# Substitutions in a minibinder against a DUF4313 domain-containing protein

The target was a DUF4313 domain-containing protein from Bacillota.

Target sequence: MDTNKTLGYDWEYGHEEVAIRVSSYRNNGNLYVGLCHREEGEWGDFGDVTINLPFSFLEPNEAYITGDFTKDMIRFIKAHKLGKVLDETAKSGYGTYQKVAFDLARLAEFDPEGVAEHCKMMGIELPKEKPKKVKKQNRGKER

Starting binder sequence: MRERLAGYSPAEIDEILFDEANQNRPARSKPRTPEDRAARRKAIEFLREEGIDARRLSNAMLRPIIDKLLEQ

Computed backbone of the complex, before any changes:
Amino acid sequence: MDTNKTLGYDWEYGHEEVAIRVSSYRNNGNLYVGLCHREEGEWGDFGDVTINLPFSFLEPNEAYITGDFTKDMIRFIKAHKLGKVLDETAKSGYGTYQKVAFDLARLAEFDPEGVAEHCKMMGIELPKEKPKKVKKQNRGKER
Amino acid sequence: MRERLAGYSPAEIDEILFDEANQNRPARSKPRTPEDRAARRKAIEFLREEGIDARRLSNAMLRPIIDKLLEQ
């Protein structure tokens, strides 16, 4: 549980100190991002950031945002630099949902294990294992 | 392939598919008790009568909303 890494979430009904939880939706592997809060010494679910749509084509770091209190959620995402709001929406049922491209490296600062599991499921490199750095070395590394 | 039930409109079918997709959210570590589910249903009904569709909100989000409405 993310005990020391909380973020301020401000919404119509108040302020909450939340921790980020990252996972994958079980049916299609789409990125899940949710919020946990502390109540009486224990962590519990506060609300979901993402929503799973039945027919979506998303990159591993992309997700549609919940339609509940969307303005508050977008403000939260921007204020904490969690991702970039894209100019795309999708309709499903009676709702219209905004797409966001999350910064997985940033999310990993809050839930490194969740991000790692999601990246493994999606077959992508996670920021912490970035090929990095030795980039100058080159590509001619033999041996 | 979609599985359709006779008698449902296209909009109802879309809503059913939406709900099915969201059943796959990662589970909480602790499931709700029958008492918690009953209390939640009452809260959702109260909010619906106040014009708020709270079916997908967490219990944590429901509490401050209800408190605010009861405060006047």

Every structure and effect reported here came from computational prediction of the interface, not from measurement.

## The helical contacts

Step 1, M to V at binder position 61, rendered the binder far less sticky toward the target in the prediction. M61, in helix 3, had rested against target W11, F46 and F69, and the variant could not be placed reliably. Short, branched valine probably could not reach into this aromatic cluster as methionine did.

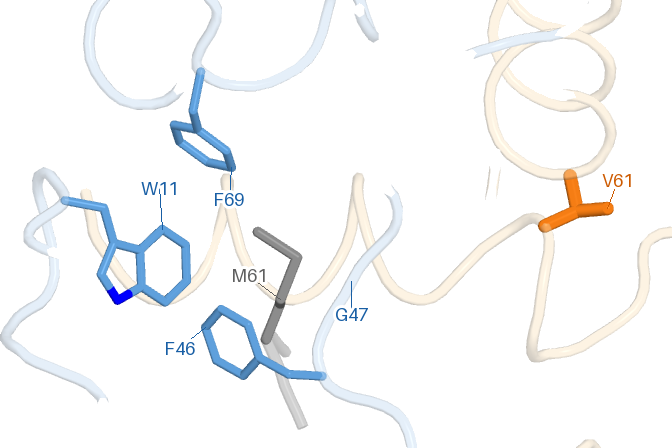
M to V at position 61, overlaid on the earlier pose, with the old side chain gray, the new one orange and target W11, F46, G47 and F69 blue. In every panel, a dashed line is a polar contact in that particular model; the description keeps to bonds found in a majority of the models.

Step 2 combined D to V at position 14 with F to N at position 18, and was predicted to bind far more weakly than the incumbent, still the starting design. In helix 1, D14 had only grazed target G93, whereas F18 had contacted target I51, L53, P54, S92 and Y97. No dependable pose emerged. Loss of that hydrophobic packing was a plausible cause, though the substitutions were not separated.

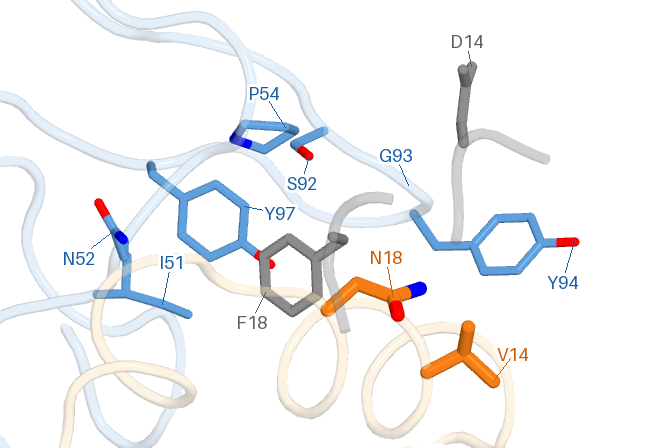
F to N at position 18 and D to V at position 14, overlaid on the earlier pose near target I51, P54, S92, G93 and Y97.

## The loop after helix 1, and helix 3

In step 3, S to L at position 29 made the binder far superior to the incumbent in predicted binding. In this loop, serine had found no stable partner. Leucine lay against target R21, C36, G44 and D45, and its backbone hydrogen-bonded to that aspartate. Covering this patch apparently outweighed the loss of binder R28's packing and salt bridge with target D45. The variant became the incumbent.

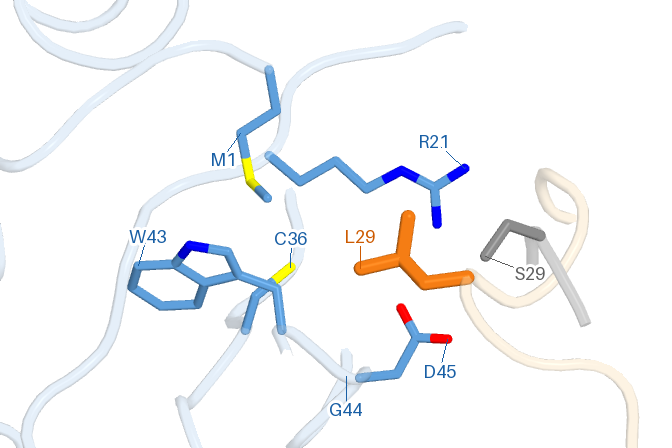
S to L at position 29, with target R21, C36, G44 and D45.

Step 4 assessed D to H at position 53 with I to K at position 65, and modelled binding was far weaker than the incumbent's. Loop position 53 had no lasting contact in either form. In helix 3, I65 had met target W11, Y13 and F69, and lysine lost the tryptophan. A charge among these rings was probably unfavorable, but its effect was not isolated.

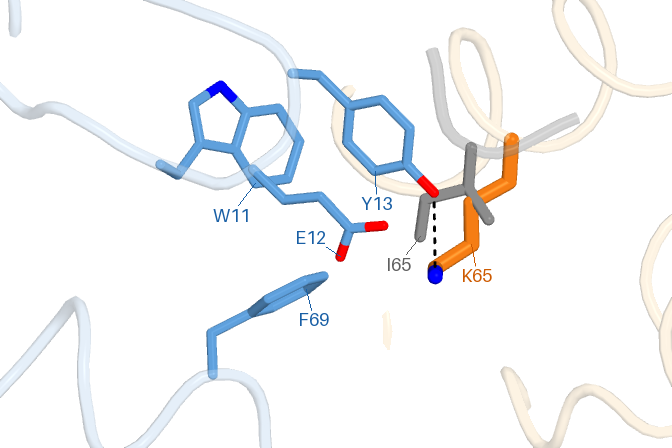
I to K at position 65, with target W11, E12, Y13 and F69.

Step 5 was L to H at position 29. Relative to the incumbent, predicted affinity was lowered. Histidine leaned on target W43 and G44, giving up leucine's contacts with target R21, C36 and D45, including the backbone hydrogen bond. The more polar ring seemed a poorer fit, and leucine stayed.

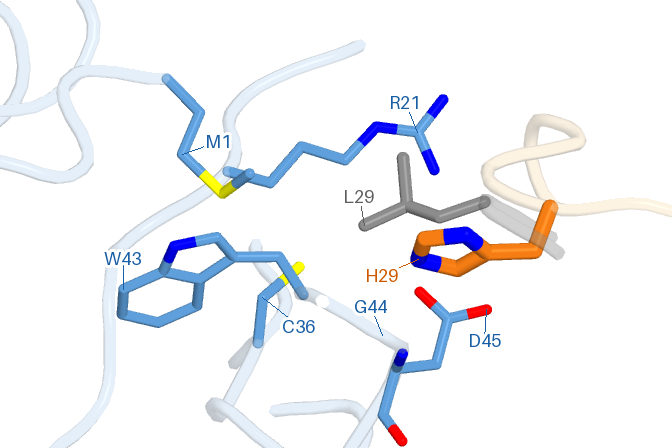
L to H at position 29, with target R21, C36, W43, G44 and D45.

In step 6, Q to E at position 23 with A to P at position 27 was a predicted improvement over the incumbent. Position 23, in helix 1, kept its backbone hydrogen bond to target R26, and loop position 27 kept its own to target R21. Elsewhere, binder F18 and D19 gained contact with target Y94, the aspartate also hydrogen-bonding to it. Proline may have stiffened the loop, and glutamate may have suited the nearby arginine, but neither could be credited alone. Both were carried forward.

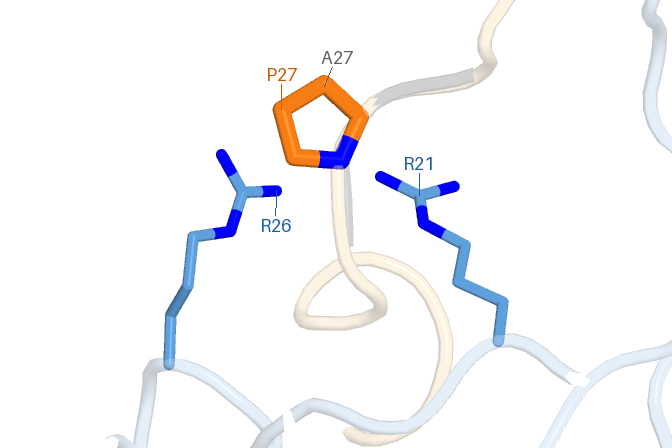
A to P at position 27, with target R21 and R26.

## Helix 3, its approach loop and the end of helix 1

Step 7, L to Y at position 57 with P to A at position 64, left the modelled binder about as sticky as the incumbent. Tyrosine preserved the loop's contacts with target D68 and F69, and alanine preserved helix 3's contact with target W11. A new contact between binder L17 and target F55 brought no evident benefit, and the pair was not adopted.

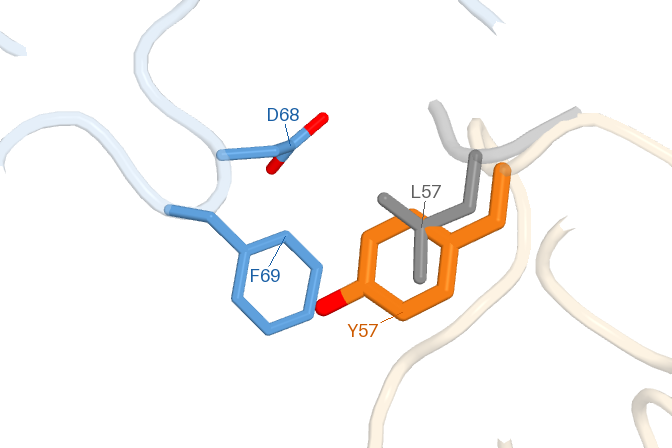
L to Y at position 57, with target D68 and F69.

The step 8 variant, N to E at position 24, was expected to bind on par with the incumbent. At the end of helix 1, glutamate retained asparagine's backbone hydrogen bond with target R26 and its contacts with target R26 and N27, while adding a salt bridge to the arginine. Exposed salt bridges often barely repay the cost of displacing water, which may have applied here. Binder N24 stayed.

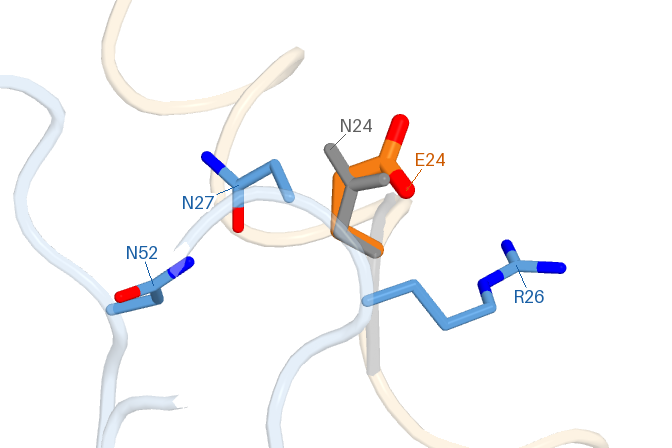
N to E at position 24, with target R26, N27 and N52.

In step 9, N to L at position 22 with L to F at position 57 made the binder far inferior to the incumbent in predicted binding. N22, in helix 1, had touched target N52 and hydrogen-bonded to its backbone; leucine did neither. Binder F18 also lost target L53 and S92, while F57 kept target D68 and F69. The contacts pointed toward position 22 without excluding a cost at 57.

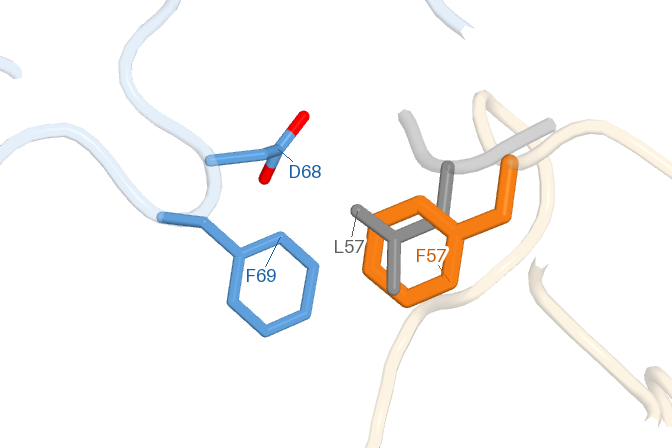
L to F at position 57, with target D68 and F69.

Step 10 examined D to E at position 67, and computed binding roughly matched the incumbent's. Neither residue engaged the target consistently from this part of helix 3, so a longer side chain of the same charge presumably mattered little. It was not retained.

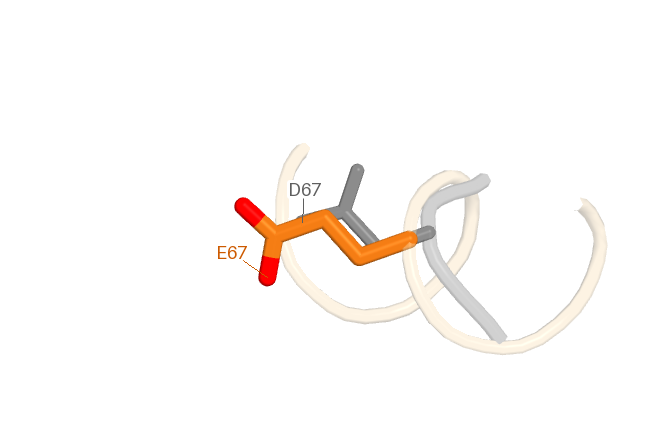
D to E at position 67, with no target residue near enough to draw.

Step 11 paired A to S at position 21 with K to Y at position 68. Predicted affinity fell below the incumbent's. In helix 1, serine hydrogen-bonded to the backbone of target N52 but lost alanine's contact with target P54, and binder F18 again parted from target L53 and S92. In helix 3, tyrosine met target Y13 as lysine had. Disturbed helix 1 packing was a possible cause, though neither substitution was tested alone.

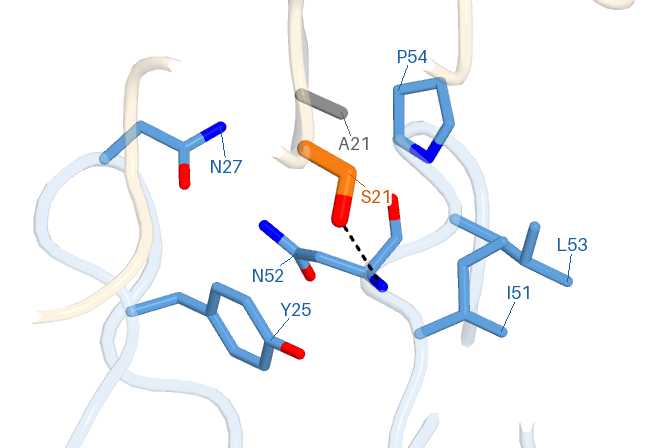
A to S at position 21, with target I51, N52, L53 and P54.

## The face of helix 1 and the loop contacts

In step 12, F to S at position 18 with N to E at position 24 was a setback in predicted binding. Serine held none of phenylalanine's contacts with target I51, L53, S92, G93, Y94 and Y97, while binder E24 hydrogen-bonded to target N27 and N52. Since E24 alone had been neutral in step 8, removal of the large hydrophobic side chain was the likely cause.

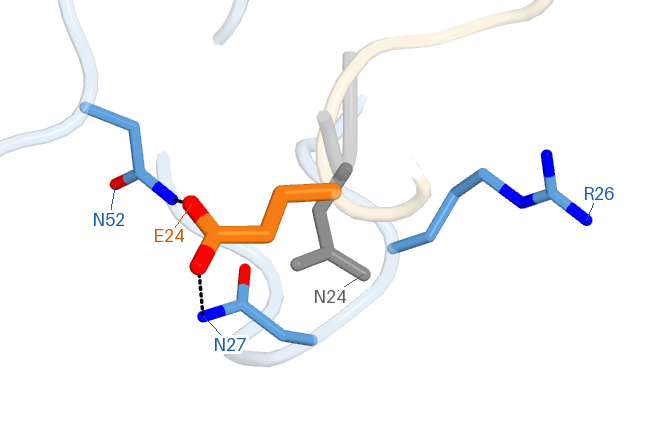
N to E at position 24, with target R26, N27 and N52.

Step 13, L to N at position 29 with R to A at position 55, rendered the modelled binder far less sticky than the incumbent. Asparagine only skimmed the patch leucine had covered and lacked the backbone hydrogen bond to target D45. Binder R55, also in a loop, had merely brushed target Y94, and alanine had no regular partner. Lost packing at position 29 seemed the likelier explanation.

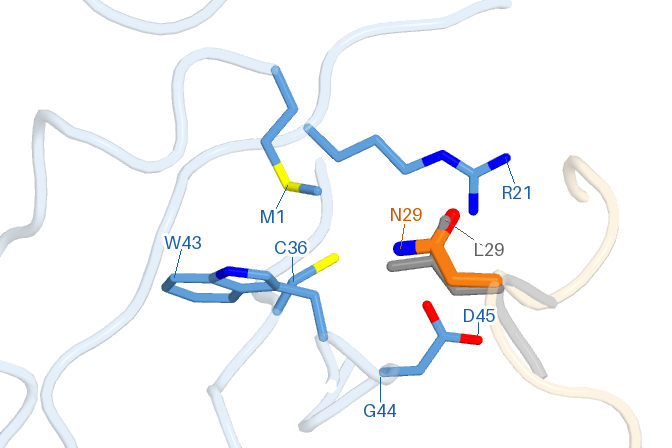
L to N at position 29, with target M1, R21, C36, W43, G44 and D45.

The step 14 variant, F to R at position 18 with P to Y at position 64, was predicted to bind more weakly than the incumbent. Arginine lay along target I51, L53, P54 and Y97 and hydrogen-bonded to the last, but lost target S92, G93 and Y94. Binder Y64 reached target W11, Y13 and F46, with hydrogen bonds to target E16 and the backbone of target H15. Placing a charge on a largely nonpolar surface may have cost more than these additions returned, although the two effects were not separated.

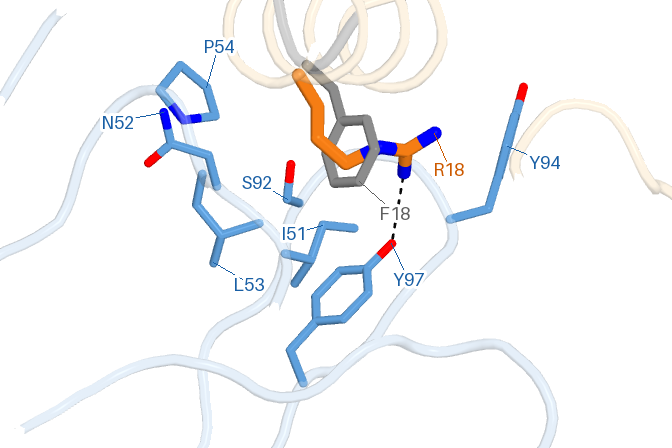
F to R at position 18, with target I51, L53, P54 and Y97.

In step 15, L to F at position 57 with R to A at position 63 left the binder inferior to the incumbent in computed binding. Phenylalanine touched target D68 and F69 as leucine had, and position 63, in helix 3, had no persistent contact before or after. The contacts did not explain the decline.

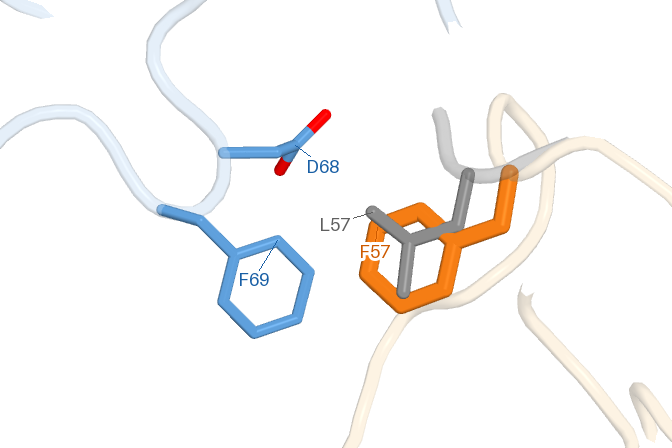
L to F at position 57, with target D68 and F69.

Step 16 assessed N to G at position 22 with L to S at position 29, and predicted binding was far weaker than the incumbent's. Glycine gave up the hydrogen bond to target N52. Serine hydrogen-bonded to target D45 but lost leucine's packing, and the binder shifted on the target. Polar bonds apparently could not compensate for weakening both sites.

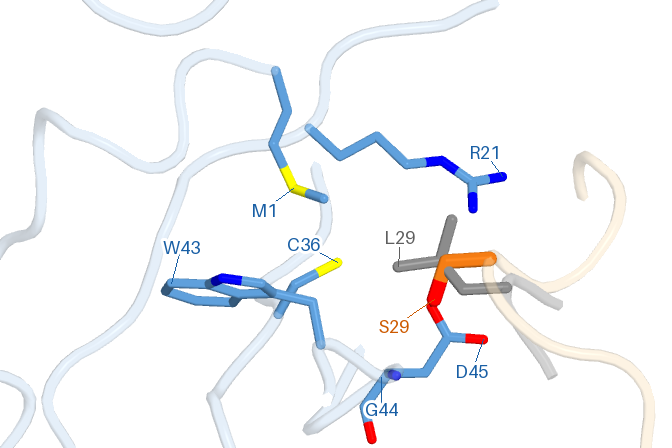
L to S at position 29, with target R21, C36, G44 and D45.

Step 17 joined N to L at position 22 with L to M at position 62. Relative to the incumbent, expected affinity was lowered. Position 62, in helix 3, had no settled target contact in either form. As in step 9, binder L22 lost target N52, and binder F18 lost target L53 and S92. The recurrence suggested that asparagine's hydrogen bond helped to seat helix 1.

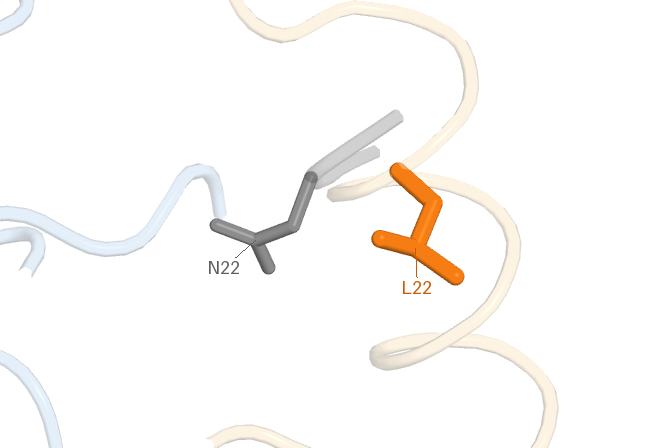
N to L at position 22, with the old binder overlaid on the new pose and no target residue near enough to draw.

## The nonpolar patches

In step 18, P to L at position 64 was neither a gain nor a loss in predicted binding. Leucine rested on target W11, as proline and alanine had, suggesting that this site accepted several nonpolar shapes. The step 6 design remained the incumbent.

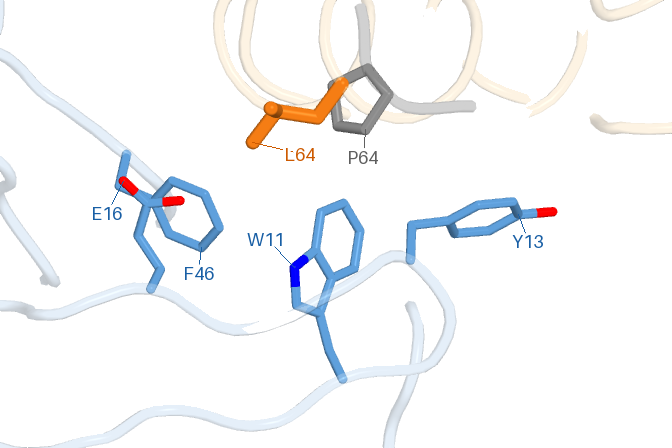
P to L at position 64, with target W11, Y13, E16 and F46.

Step 19, F to I at position 18 with L to F at position 29, rendered the binder stickier than the incumbent in the prediction. Isoleucine kept target I51, L53 and S92 and added target P54, while releasing target G93, Y94 and Y97. Binder A11 now met target G93 and Y94, although binder D19 lost that tyrosine. F29 exchanged target R21 for target M1 and W43, keeping leucine's other contacts and the backbone hydrogen bond. Broader coverage by the ring or a reseated helix 1 could have accounted for the gain, and both substitutions were kept.

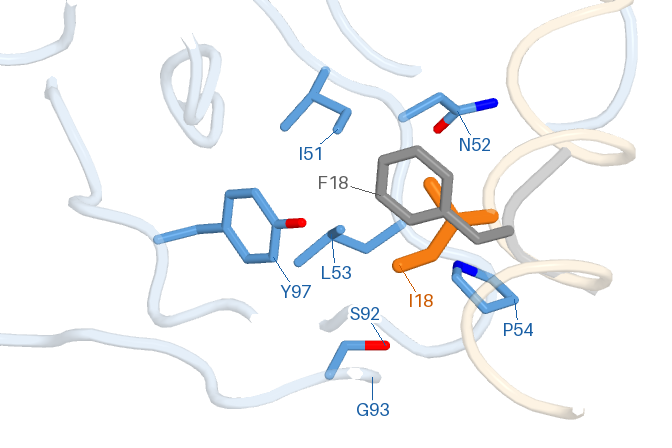
F to I at position 18, with target I51, L53, P54, S92, G93 and Y97.

## The whole interface

The step 19 design was the best overall, with far stronger predicted binding than the start. Its net substitutions were F to I at position 18, Q to E at position 23, A to P at position 27 and S to F at position 29.

Final binder sequence: MRERLAGYSPAEIDEILIDEANENRPPRFKPRTPEDRAARRKAIEFLREEGIDARRLSNAMLRPIIDKLLEQ

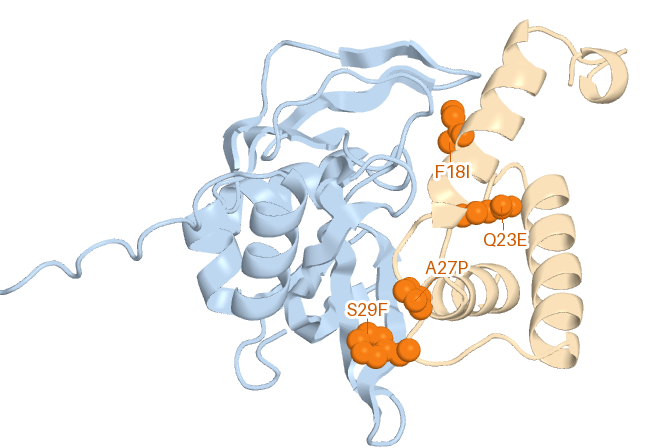
The final complex, with the target pale blue, the binder pale orange and the side chains that differ from the start as orange spheres.

The predictions favored hydrophobic side chains at three sites. Binder position 29 gave the clearest gain and suited leucine or phenylalanine over target C36, G44 and D45. Position 18 suited phenylalanine or isoleucine against target I51 and L53. In helix 3, M61 and I65 covered the aromatic cluster around target W11 and F69.

Among polar contacts, the predictions favored keeping binder N22 bonded to the backbone of target N52, and favored E23 and P27 as a pair. Binder R25 formed salt bridges with target D45 and D48 but was never varied. Glutamate at position 24 or 67 and leucine at position 64 made little difference.

Designs fared worse in the predictions when they carried polar or charged residues at positions 18, 29 or 65, valine at 61, or leucine or glycine at 22, although much of that evidence came from paired substitutions. Extra hydrogen bonds generally did not make up for lost hydrophobic packing.